User: A loop phenylalanine marks this site on a bacterial TfoX N-terminal domain-containing protein. How does the starting minibinder engage it?

Target: MSSDPGFLEYVLDQLAMGPELEHKRLFGEYGLWLDGRIVALVCDDQLLVKPTDAGRELLGGAPPEVPPYPEARGWLLVEDLDDGEALRRLLRGTAAALPVAKGRKTRR

Starting binder: HLIRFTMPVFDADGNFLGEVPVSIRSASEERRVIRRARREFKREYRRAKGGELDEAAMEDVLDVFLAGLKWVIREKLAQ

The two are predicted to dock like this:
């Protein structure tokens, strides 16, 4: 089941990050980008945050992890969407934990 | 009964880069189909970008693409 547009709107409203957070839709699911990197997916009416140790700590150490598609590692399921400040800290902390690629490949 | 369709490949800016053909008979094939589509997506994306390839950007879009492909597969199999 794809994500309901109303669920996405609720998530975006709670985040209240304006143009800082970009979202793009692909076939009923959405990606959320911050600082040029994907930080979350909105899938199956769930907010799934890209797994990082920082994100796990911000969610209390051991959040549920859900794969967004078969063959994927688990992403961090956010169960409490009613605290916008916590959500913003989570997404910003996640982006800060991801390397900023400059087009350079990891092969050296 | 074999279901066939294509999935478009876009970059993060919305530029069309190519297509990935998908064939599936049943839900039991979903994992295999996702794995193949991952390889085909990367092949098309790398071909289109050439020397301007950003691997991290490709991987980010790939996650959205595969989440979308999962949805399309399930919708088509439900028909």

Reply: The binder's first strand and second helix meet around that residue, target F27, while its first helix lies against target P70 and E71. All structures and outcomes here come from computation, not from measured affinities. Each round alters the parent sequence, the best design so far.

User: What does L66→D do in the binder's second helix?

Reply: L66 rests against target Y69. Predicted affinity decreases sharply, and no reliable binding arrangement emerges. A carboxylate is probably a poor replacement for leucine beside that aromatic ring.

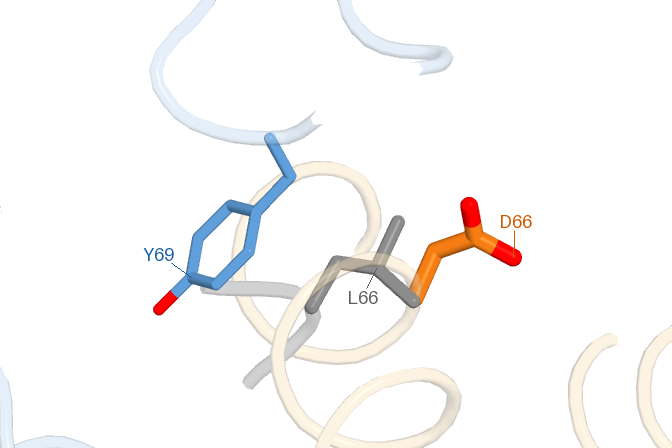
L66→D beside target Y69, with the old side chain gray, the new one orange and target residues blue. Only one of the repeated predictions is pictured each time, with dashes for its possible hydrogen bonds; the description keeps to bonds found in a majority of the models.

User: And P8→V, in the first strand?

Reply: P8 touches target F27. The substitution is predicted to impair binding severely, leaving the binder's placement uncertain. Both residues are nonpolar, so proline's shape or backbone constraint may be what matters.

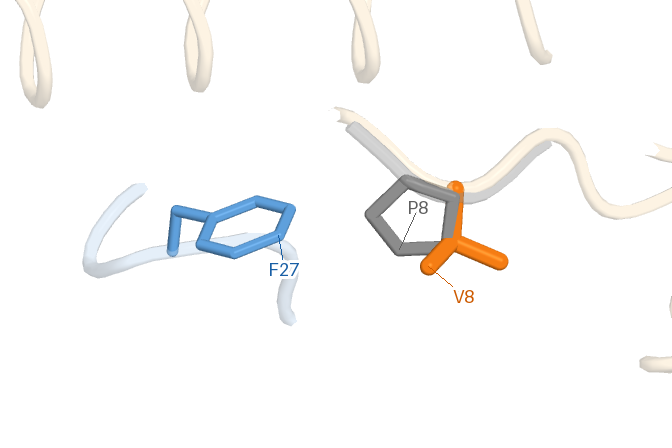
P8→V near target F27, with the variant overlaid on the parent's pose.

User: What about V64→L, in the second helix?

Reply: V64 contacts target W33. Predicted affinity falls steeply, with no dependable model of the complex. In this parent sequence, the interface may be unable to accommodate the longer side chain.

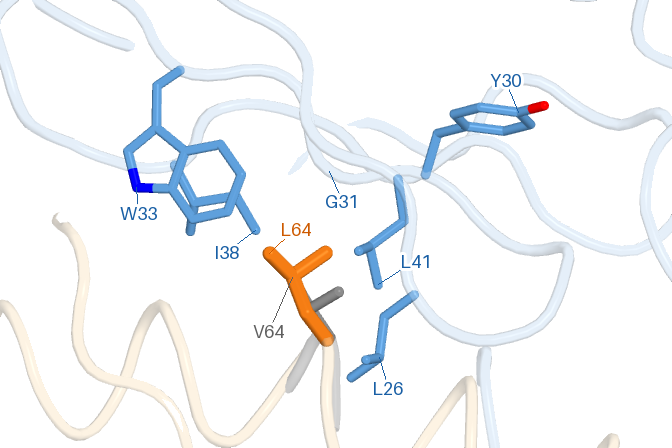
V64→L overlaid on the parent's pose, near target L26, W33, I38 and L41.

User: How does the neighboring D63→V fare?

Reply: D63 hydrogen-bonds to target Y69 and lies against Y69 and W75. Valine is predicted to improve binding and is carried forward. It gives up the hydrogen bond but keeps both rings and adds target P68, suggesting that this patch prefers a nonpolar group to a charge.

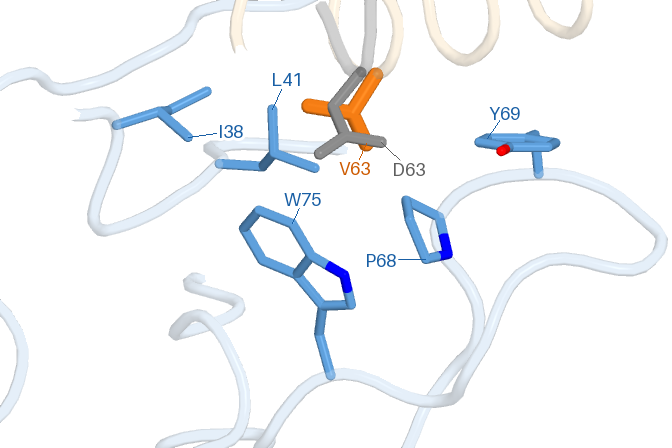
D63→V among target L41, P68, Y69 and W75.

User: What happens with D60→I, a turn earlier?

Reply: D60 forms salt bridges with target R37 and K50 and hydrogen-bonds to the backbone of I38. Predicted affinity decreases greatly, and the binder has no convincing placement. Isoleucine can make none of those polar interactions, which probably explains the loss.

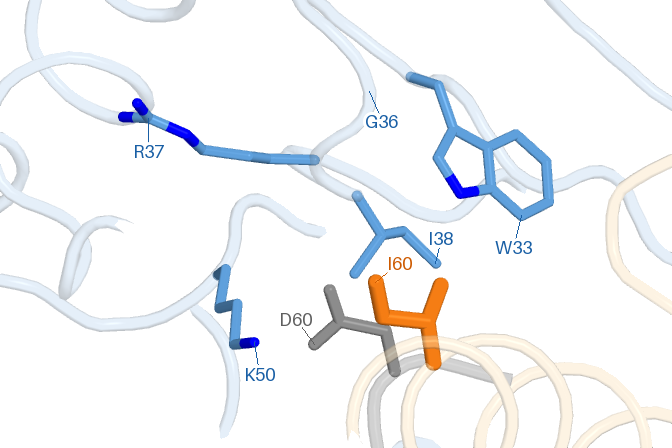
D60→I beside target R37, I38 and K50.

User: And V63→L?

Reply: V63 nestles against target P68, Y69 and W75. Leucine is predicted to impair binding strongly. Of those partners it retains only W75, so shape seems to matter as well as hydrophobicity.

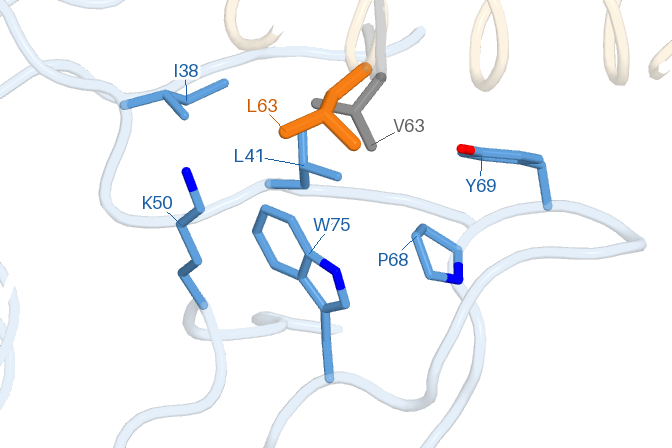
V63→L near target P68, Y69 and W75.

User: What about V63→A?

Reply: This trims the same valine, which spans target P68, Y69 and W75. Predicted affinity decreases. Alanine touches only W75 and is probably too short to fill the space.

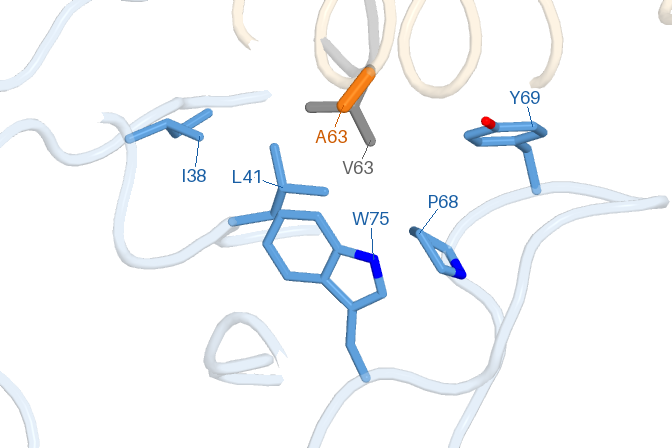
V63→A near target P68, Y69 and W75.

User: What does E75→A do, late in the second helix?

Reply: Binder E75 has no consistent partner on the target. Predicted affinity is essentially unchanged, and the parent sequence stays. Alanine finds no partner either, as expected for a position outside the interface.

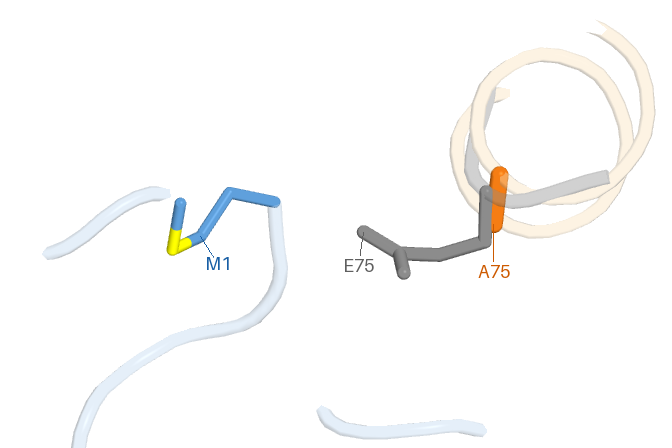
E75→A with target M1.

User: And A67→V, midway along that helix?

Reply: A67 only grazes target E29, P68 and Y69. Predicted binding stays about level, so alanine remains. Valine reaches target E29 and L41, but other contacts lapse, including binder V63 with target Y69. The gains and losses may cancel.

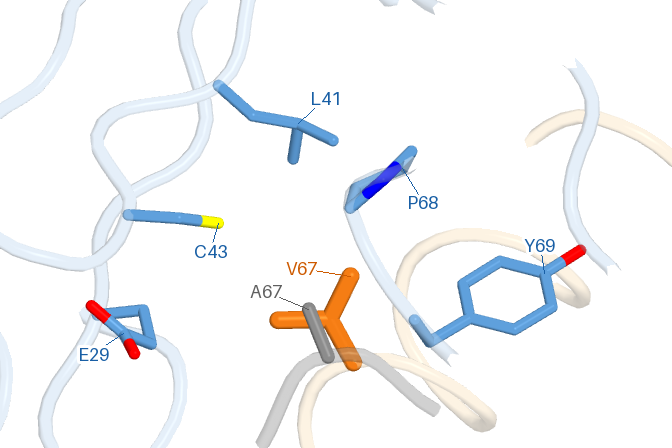
A67→V among target E29, L41, P68 and Y69.

User: How about W71→R, a turn farther on?

Reply: W71 hydrogen-bonds to target S2 and lies against F27, G28 and E29. Predicted affinity increases, and arginine joins the parent sequence. It bonds to the backbone of target S2 and forms salt bridges with E29 and D44. A positive charge likely suits this acidic patch better than an aromatic ring.

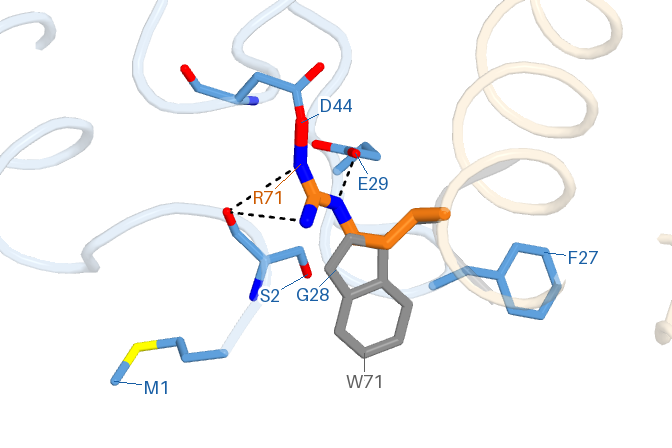
W71→R near target S2, F27, E29 and D44.

User: What does the loop substitution D13→N do?

Reply: Binder D13 just brushes target K24. Predicted affinity holds steady, and the substitution is not kept. Asparagine makes the same marginal contact, so the charge appears to contribute little here.

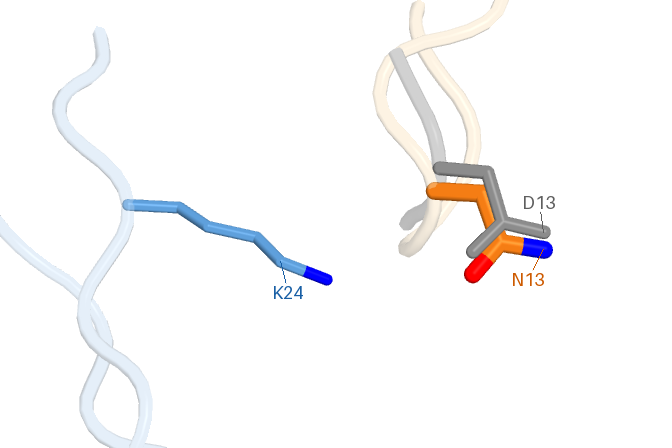
D13→N beside target K24.

User: And R71→I?

Reply: R71 pairs with target E29 and D44 and bonds to the backbone of S2. Isoleucine is predicted to impair binding. It touches target M1, S2 and E29, but that packing apparently cannot replace the salt bridges and hydrogen bond.

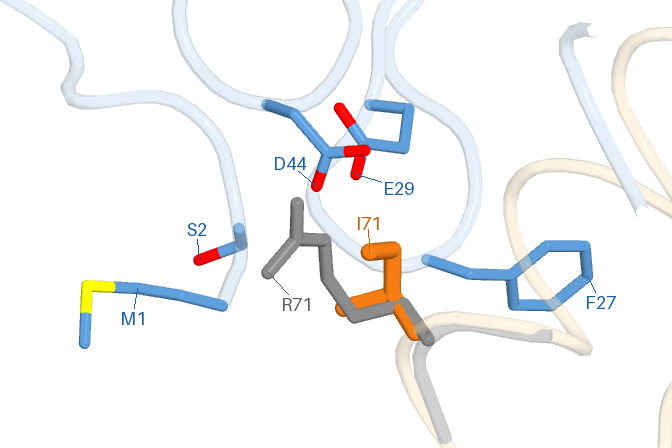
R71→I near target M1, S2, E29 and D44.

User: What comes of D60→V?

Reply: D60 still engages target R37, K50 and the I38 backbone. Predicted affinity drops markedly. Valine lies against target W33 and I38 without any of the polar bonds. Together with the isoleucine result, this suggests that the position depends on its carboxylate.

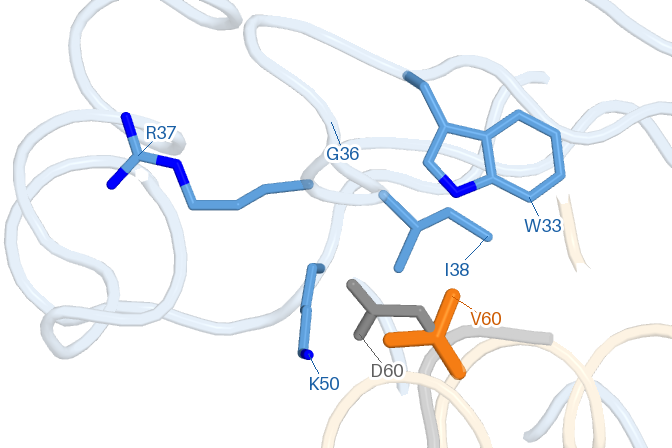
D60→V among target W33, R37, I38 and K50.

User: What about G68→V, in the second helix?

Reply: G68 sits at the edge of contact with target L26, F27 and E29. Predicted affinity decreases. Valine meets F27 and E29, while binder M7 and R71 lose their respective packing against them. The added bulk may crowd out these neighbors.

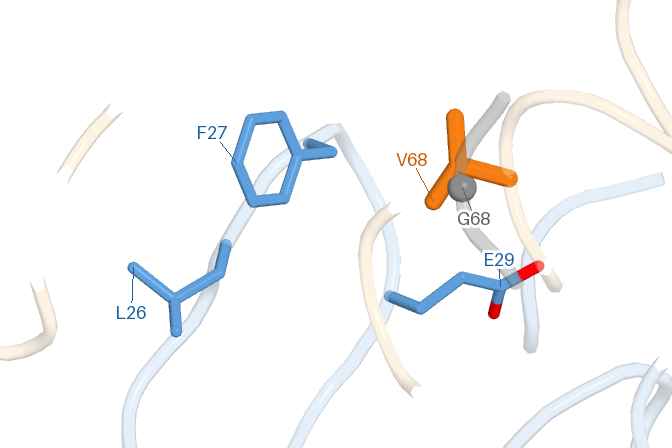
G68→V beside target L26, F27 and E29.

User: And V63→M?

Reply: In the current parent sequence, V63 contacts target L41, P68, Y69 and W75. Methionine is predicted to impair binding. It keeps all these partners, though binder A67 loses target P68, so the contacts explain little. Ordering a longer, flexible side chain may carry a cost.

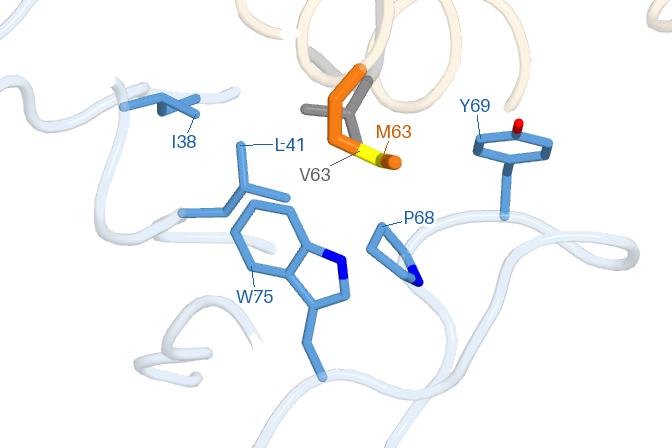
V63→M among target L41, P68, Y69 and W75.

User: What does V64→L do in this parent sequence?

Reply: V64 now touches target L26 and L41. Predicted affinity increases, and leucine is carried forward. It keeps both and extends to target F27, E29, G31, W33 and I38, probably filling a largely hydrophobic hollow. The same substitution is strongly disfavored in the earlier round, before D63→V/W71→R. Those changes may seat the helix differently, but no variant separates their roles in the reversal.

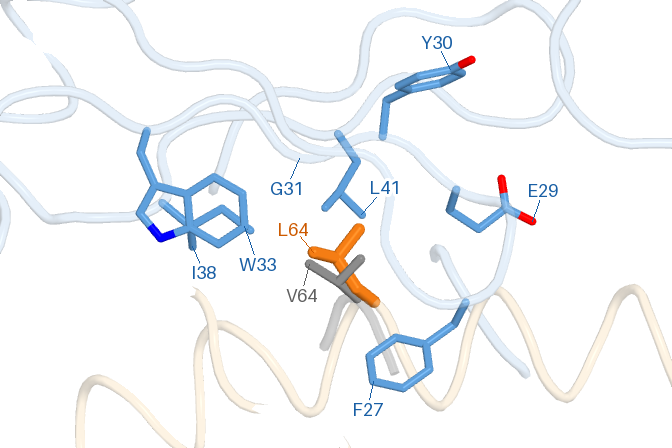
V64→L among target F27, E29, G31, W33, I38 and L41.

User: How does G14→R fare?

Reply: G14 lies in a binder loop with no lasting target contact. Predicted binding is much the same, so glycine stays. Arginine also fails to engage the target, and the contact shifts elsewhere seem to balance out.

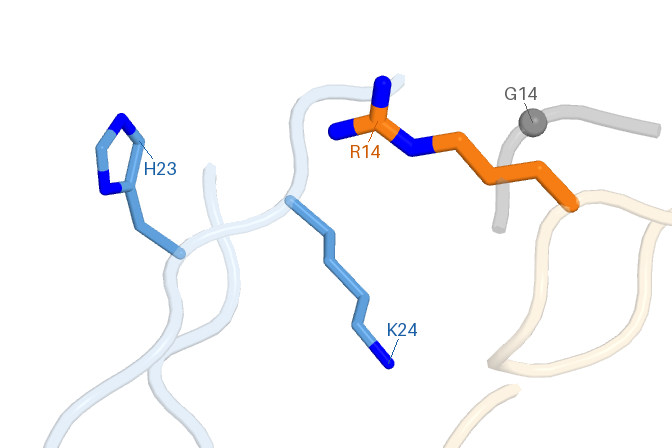
G14→R with target H23 and K24.

User: And A67→W?

Reply: A67 now rests on target P68. Tryptophan is predicted to impair binding severely. It reaches target E29, L41, C43, L48, V66 and P68, but binder E30, R31 and V63 lose their packing against target P70, E71 and Y69, respectively. The large ring may wedge that target loop away from the binder.

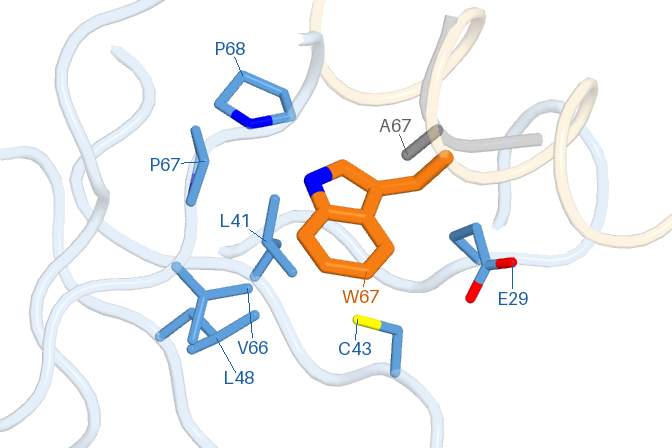
A67→W among target E29, L41, C43, L48, V66 and P68.

User: What about A67→I?

Reply: This replaces the same alanine against target P68. Predicted affinity decreases. Isoleucine contacts target E29, L41, P68 and Y69, while binder V63 loses P68 and Y69. Positions 63 and 67 seem to compete for room, with valine at 67 tolerated in an earlier parent and larger residues costly.

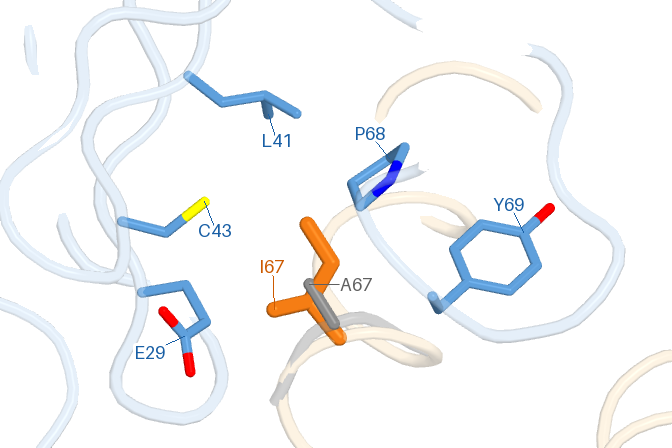
A67→I among target E29, L41, P68 and Y69.

User: Which design is best overall?

Reply: The binder carrying D63→V/V64→L/W71→R has a confidently modelled interface and is predicted to bind far better than the start.

Its sequence: HLIRFTMPVFDADGNFLGEVPVSIRSASEERRVIRRARREFKREYRRAKGGELDEAAMEDVLVLFLAGLKRVIREKLAQ

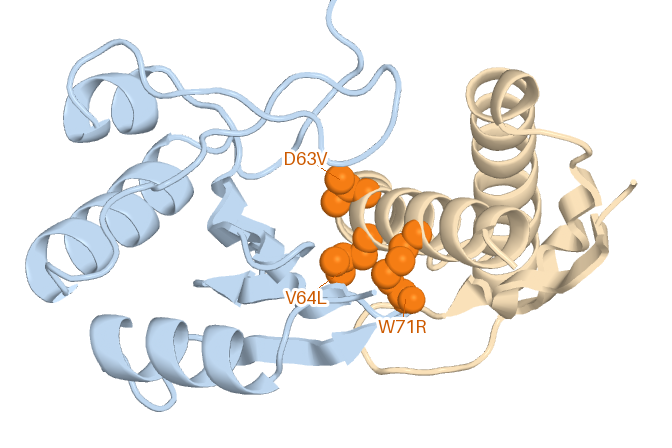
The whole final complex, with the target pale blue, the binder pale orange and the side chains of D63→V/V64→L/W71→R as orange spheres.

User: What does this target want from a binder?

Reply: The predictions favor a second helix with a closely fitted nonpolar center and a charge on either side. Binder position 63 prefers valine against target P68, Y69 and W75, over aspartate, alanine, leucine or methionine. Leucine at 64 suits the surface around target W33, I38 and L41, though only in the background containing V63 and R71. Flanking these, binder D60 meets target K50 and the I38 backbone, while binder R71 faces the acidic patch around target E29.

They also favor keeping binder L66 against target Y69, proline at 8, and small residues at 67 and 68. The changes to avoid are nonpolar replacements for D60 or R71, an acid at 63 or 66, and bulk that adds local contacts at the expense of neighboring ones.